# Shaping a nanobody against Phage XkdN-like protein

An arginine on a helix of the target, Phage XkdN-like protein, hydrogen-bonds to the backbone of the starting nanobody's first binding loop, CDR1. The surrounding site mixes hydrophobic and charged side chains and includes the edge of a strand.

Target sequence: MLITGDMLLENSKKINSDKREKIKIYIKELDGDLECELLNKEDYLDLILSKEKDKDLEVIYNSCSIFRDDRLIEKLGCKSNPVSVVSKVLKDPTIYRLADLILVASGYGEKDLVSIVEETKN

Starting nanobody: EVQLVESGGGLVQPGRSLTLSCAASGFTLSDFTNGWYRQAPGKQRELVAAIGDDAILYADSVKGRFTISRDNAKNSIYLQMNSLRPEDTALYYCAAISFRLNLYYWGQGTQVTVSS

Modelled complex:
Amino acid sequence: MLITGDMLLENSKKINSDKREKIKIYIKELDGDLECELLNKEDYLDLILSKEKDKDLEVIYNSCSIFRDDRLIEKLGCKSNPVSVVSKVLKDPTIYRLADLILVASGYGEKDLVSIVEETKN
Amino acid sequence: EVQLVESGGGLVQPGRSLTLSCAASGFTLSDFTNGWYRQAPGKQRELVAAIGDDAILYADSVKGRFTISRDNAKNSIYLQMNSLRPEDTALYYCAAISFRLNLYYWGQGTQVTVSS
């Protein structure tokens, strides 16, 4: 089915919402659910263009507001580098998989979002 | 050779249960974040559930009905699907993903059809 203008208008309303969708990810290390916001396009572009060395930490810190708590950051001595608070409270394997899950849930873990329609080639 | 092979799909009545299996060869599943996706006719593929070492995620539409698990000794992941509904009808795919390694592996899919 060829894409129509009405399909474009409906999709525009969906993707231009100011409200970020939230998800809950169960963390066995803490035996609890972590609430995270899905990355929008701006967040993802900032992540890709960032010169930050620990992008896994950056994904988690920016997506999960519980880590952006000034009291937590101060208590753990992370005021000079707040993103590092994530590494103070989660083990590395958990960090790597959590970053994956946030990206996957946001749709950035899929590589086949577009494809060539094979029937148009002879 | 890297391969993911899904199995366990089929035709079932609403309210019944199915267990999907995904076996990996050529790589170790526990080095990746693993997931189940599904695609219904005319719809975009959607994440159903994903599991890392200590982290699990479910789509809202399946939470409480579906359970993802991993057996590292068998290099396999599973999806227990309870209280199946017609809207769960889809082609279900297994995936292994690592953002850090920029590696993404996908299976061919197994069909689940929920109908009277």

All structures and binding outcomes here are computed, not measured. Numbering is sequential along each chain, with no antibody scheme. Target residues are marked "target"; all others belong to the nanobody. Each candidate is compared with the template, the best design so far.

## The strand edge and the CDR3 contacts

What is the predicted effect of L57→F + R100→K on binding?

Result: Negative. In CDR2, L57 rests against target I23 and I25, while R100 in CDR3 forms a salt bridge with target D56 and lies against target Y96. Both mutations are conservative, yet the candidate cannot be placed reliably, and neither can be blamed alone.

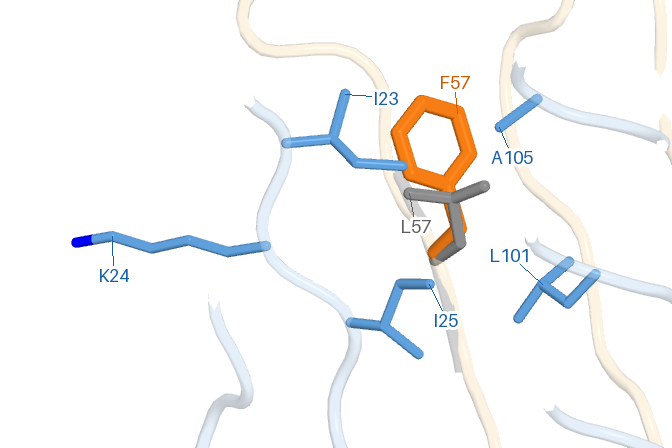
L57→F near target I23, I25 and L101, with the old side chain gray, the new one orange and target residues blue. Here and below, any dashes link polar atoms that lie close in one sampled model; the text follows the consensus of the predictions, so the two can differ.

Is any binding penalty expected from D54→G?

Result: None, and no bonus either, so the template stays. This CDR2 position keeps its backbone hydrogen bond with target K28. Glycine gives up packing against that lysine but removes a negative charge near target E29, and these effects may cancel.

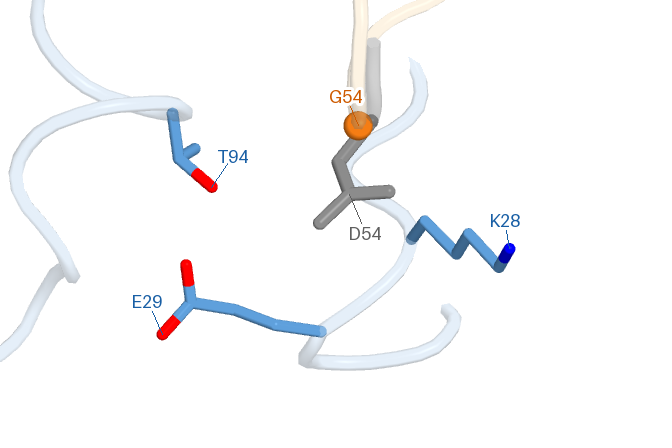
D54→G beside target K28, E29 and T94.

True or false: D54→G + Y104→S changes predicted binding very little?

Result: False; it deteriorates, and the binding geometry becomes uncertain. Since D54→G alone is neutral on this template, suspicion falls on Y104→S, which removes a CDR3 ring that lies against target G109 and K111.

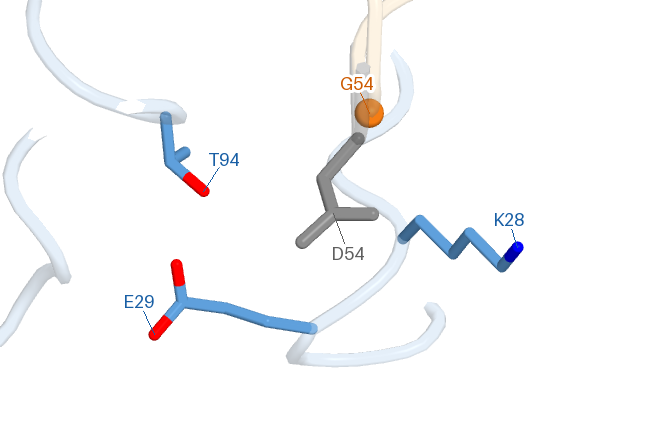
The D54→G mutation of this pair, with target K28, E29 and T94.

What does R100→I do to modelled binding?

Result: It weakens it. Isoleucine has no charge to pair with target D56, which probably explains the loss, although there is no dependable structure to confirm this.

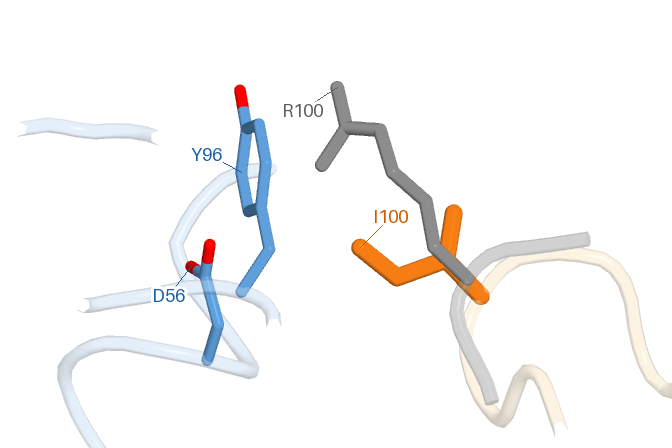
R100→I with target D56 and Y96.

Does D54→I + Y104→S carry a predicted penalty?

Result: Yes. The pair replaces side chains that touch target K28, G109 and K111, and the new contacts are unclear. Losing the tyrosine may again contribute, but the isoleucine's effect cannot be separated out.

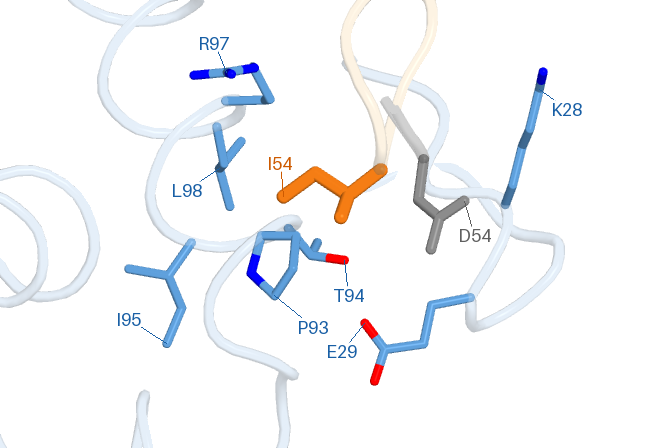
D54→I, overlaid on the template's pose, near target K28, E29 and T94.

## The face of the helix

True or false: T33→E + A55→M leaves computed binding much the same?

Result: False; it worsens, with no trustworthy placement. T33 in CDR1 hydrogen-bonds to target D100 and touches target L101, while A55 in CDR2 only grazes target I25, Y26, I27 and L101. Glutamate could repel the aspartate, methionine could be too long, or both.

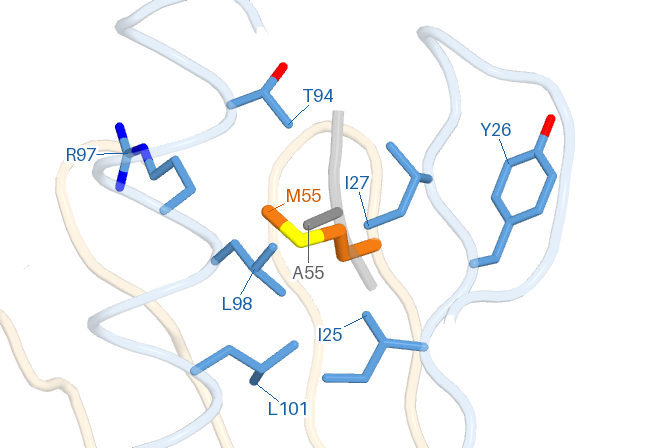
A55→M among target I25, I27, L98 and L101.

How does S98→K register in the binding prediction?

Result: Negatively. S98 in CDR3 just brushes target D100, so a lysine might seem a natural partner. The candidate has no reliable pose, however, and the contacts do not explain the loss.

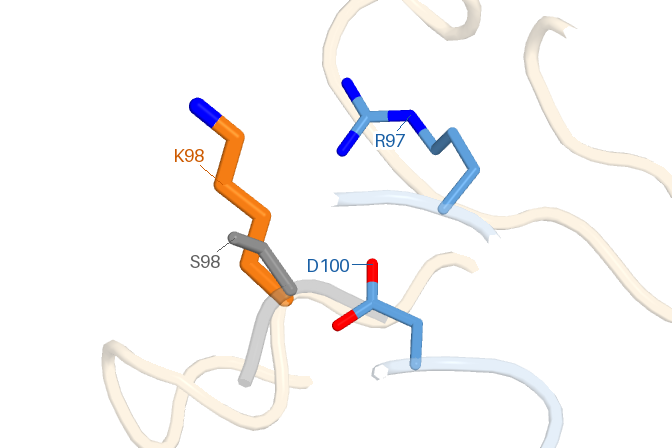
S98→K, overlaid on the template's pose, near target R97 and D100.

Any predicted binding penalty from D53→G + F99→P?

Result: None; it is a bonus, and this candidate becomes the template. In CDR2, D53 has only glancing contacts with target K28, P93 and R97, and glycine retains the last. In CDR3, proline lacks a backbone NH and loses F99's hydrogen bond to target D100, but it packs against target V104 as well as target L103.

The neighbors adjust too. T33 trades target D100 for target V104, which L47 releases. L57 reaches target L101, and R100 gains a salt bridge with target D100. This rearrangement may explain the gain, but neither mutation earns sole credit.

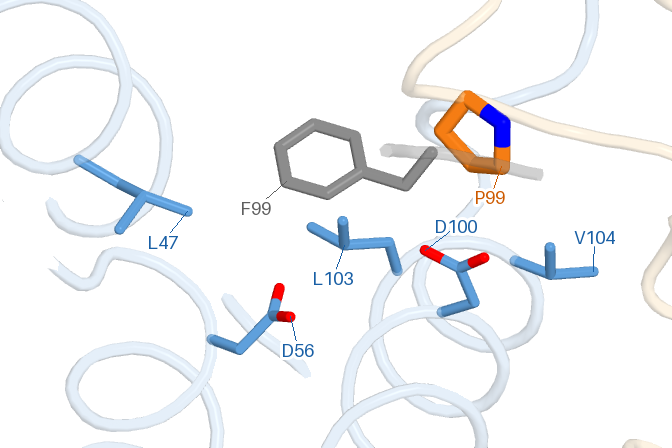
F99→P near target D100, L103 and V104.

True or false: G52→N makes little difference to modelled binding?

Result: True, and the template keeps glycine. Asparagine in CDR2 makes fuller contact with target R97, but the backbones of S30 and D31 lose their hydrogen bonds to that arginine. The exchange appears roughly even.

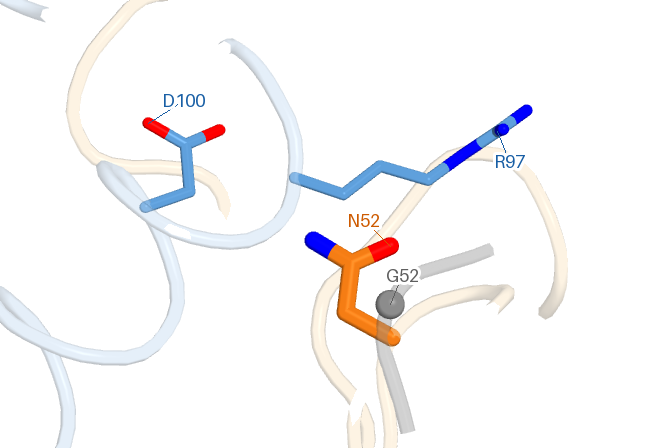
G52→N beside target R97 and D100.

## The acidic patch and the CDR2 edge

What is the predicted effect of R100→W + Y104→R?

Result: Strongly negative, with no credible placement. Tryptophan cannot reproduce R100's salt bridges with target D56 and D100. Arginine at 104 also puts a positive charge where tyrosine touched target K111, so either mutation could contribute.

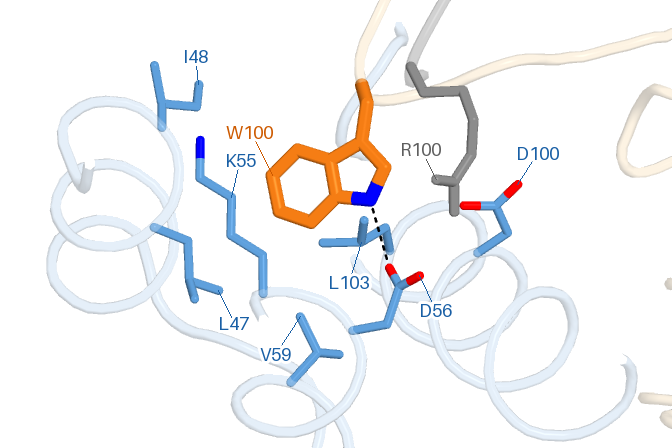
R100→W among target K55, D56, D100 and L103.

Is a binding penalty expected from D54→G on the current template?

Result: Yes. The backbone hydrogen bond with target K28 survives, but the packing goes. New contacts from Y37 to target E110 and from P99 to target Y108 do not compensate. Unlike before, the mutation makes positions 52 to 54 all glycine, which may leave the loop too flexible. D54 also no longer sits close to target E29, so there may be less repulsion to relieve.

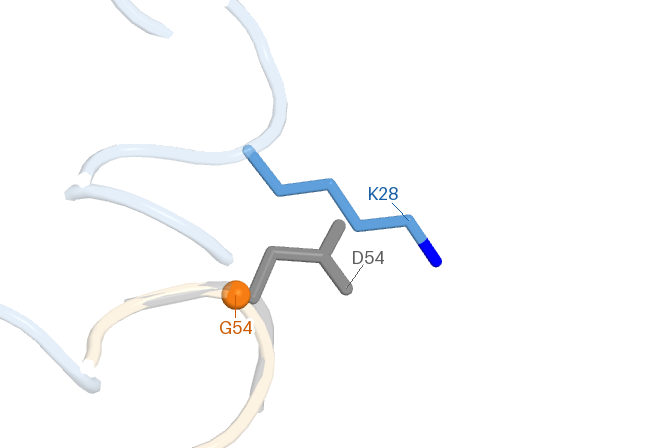
D54→G beside target K28.

True or false: R100→N hardly alters predicted binding?

Result: False; it deteriorates sharply, and the pose is uncertain. Asparagine is short and neutral, so it probably cannot replace an arginine that links target D56 and D100 while resting on target Y96. This single mutation isolates the importance of position 100.

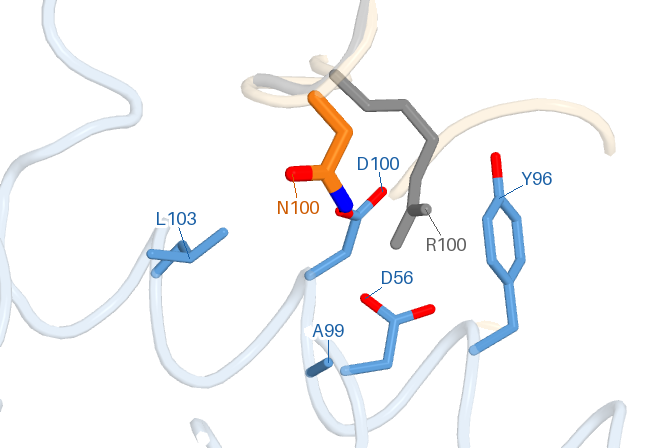
R100→N with target D56, Y96 and D100.

What is the computed effect of L57→Y on binding?

Result: Positive, and the mutation joins the template. Tyrosine keeps leucine's contacts with target I23 and L101 but loses target I25, while framework Y37 gains contact with target E110. The broad ring may cover this hydrophobic surface better, though the contacts alone do not settle why.

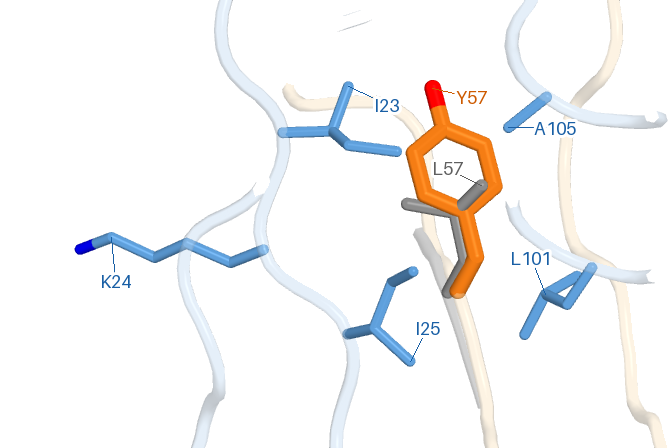
L57→Y near target I23, I25 and L101.

With Y57 in place, does D54→G cost any predicted binding?

Result: It does. Glycine again preserves the backbone pairing with target K28 while giving up the packing. As in the previous test of this mutation, an overly flexible glycine run is a plausible cause.

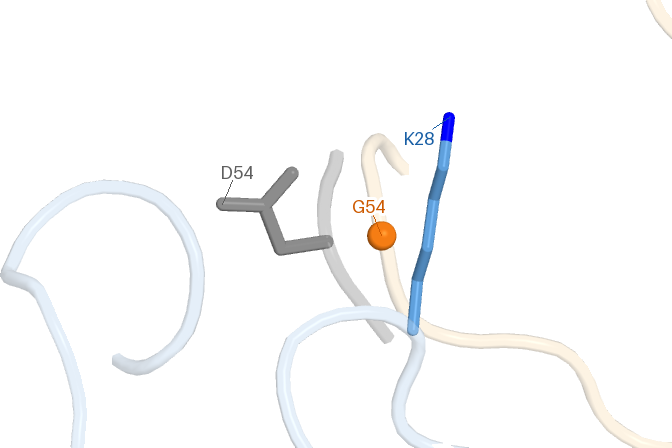
D54→G and target K28.

## The helix and its adjoining loop

True or false: S30→Q + P99→H changes modelled binding very little?

Result: False; it falls steeply. Position 30 in CDR1 only skims target R97 with either side chain. Histidine restores the backbone hydrogen bond to target D100, keeps target L103, and both touches and hydrogen-bonds to target Y108. However, positions 99 and 33 lose target V104, and R100 loses its salt bridge with target D100. These losses may outweigh the new bonds, although glutamine's share is unknown.

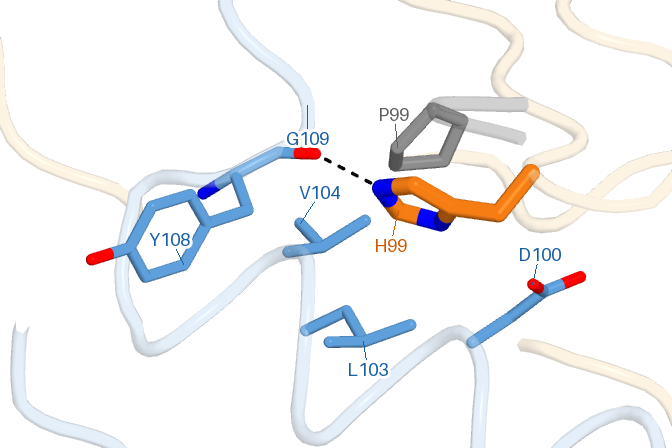
P99→H among target D100, L103, V104 and Y108.

What is the expected effect of I97→P + R100→L on binding?

Result: Negative. Proline keeps I97's CDR3 contacts with target V104 and G109. Leucine settles against target Y96, A99, D100 and L103. Its backbone and S98 both hydrogen-bond to target D100, and P99 reaches target Y108. The arginine's salt bridges are gone, which suggests that extra packing cannot replace them, though proline may also strain the loop.

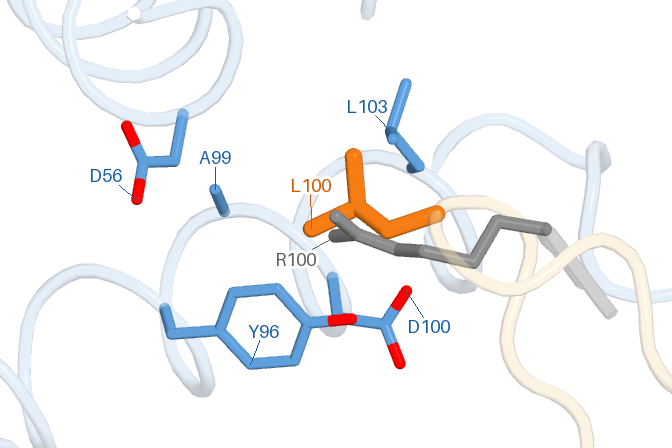
R100→L with target D56, Y96, D100 and L103.

Any predicted penalty from A55→V + Y104→S?

Result: None; it is a bonus, and both mutations are kept. Where alanine packs against target L98, valine also engages target I27, R97 and L101, spanning strand and helix. Serine exchanges tyrosine's packing along target G109, E110 and K111 for a hydrogen bond to the backbone of target K111. Elsewhere, P99 gains target Y108, Y37 leaves target E110, and I56 stops packing against target Y26.

Better hydrophobic filling is a plausible explanation, since the earlier pairs containing Y104→S fare worse. Those use a different template, however, and neither mutation is tested alone.

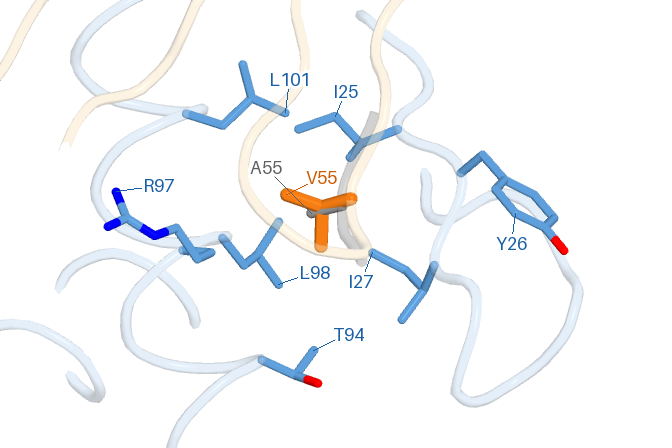
A55→V among target I27, R97, L98 and L101.

## The whole interface

The best design carries D53→G + A55→V + L57→Y + F99→P + Y104→S. It is predicted to bind far better than the start, with a confidently modelled interface.

Final nanobody: EVQLVESGGGLVQPGRSLTLSCAASGFTLSDFTNGWYRQAPGKQRELVAAIGGDVIYYADSVKGRFTISRDNAKNSIYLQMNSLRPEDTALYYCAAISPRLNLSYWGQGTQVTVSS

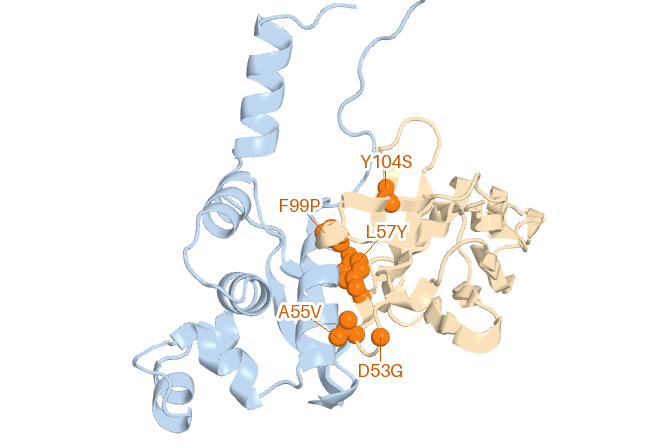
The final complex, with the target pale blue, the nanobody pale orange and side chains that differ from the start as orange spheres.

The predictions favor a hydrophobic center with well-placed charges around it. Compact side chains at T33, I97 and P99 gather around target V104, branched V55 fits between strand and helix, and aromatic Y57 covers target I23 and L101. R100 supplies a long, positive side chain for target D56 and D100, while framework R45 and K63 pair with target E110 and D33, respectively.

Backbone hydrogen bonds complete the modelled fit: S30 and D31 meet target R97, and D54 and I56 pair with target K28 and Y26. A small polar residue at 104 is favored only in the candidate that also has V55.

The predictions argue against replacing R100, since every candidate that does so fares worse. They also discourage glycine at 54 once 53 is glycine, lysine at 98 and, more tentatively, mutations that add hydrogen bonds at the expense of the packing around target V104 and the salt bridge to target D100.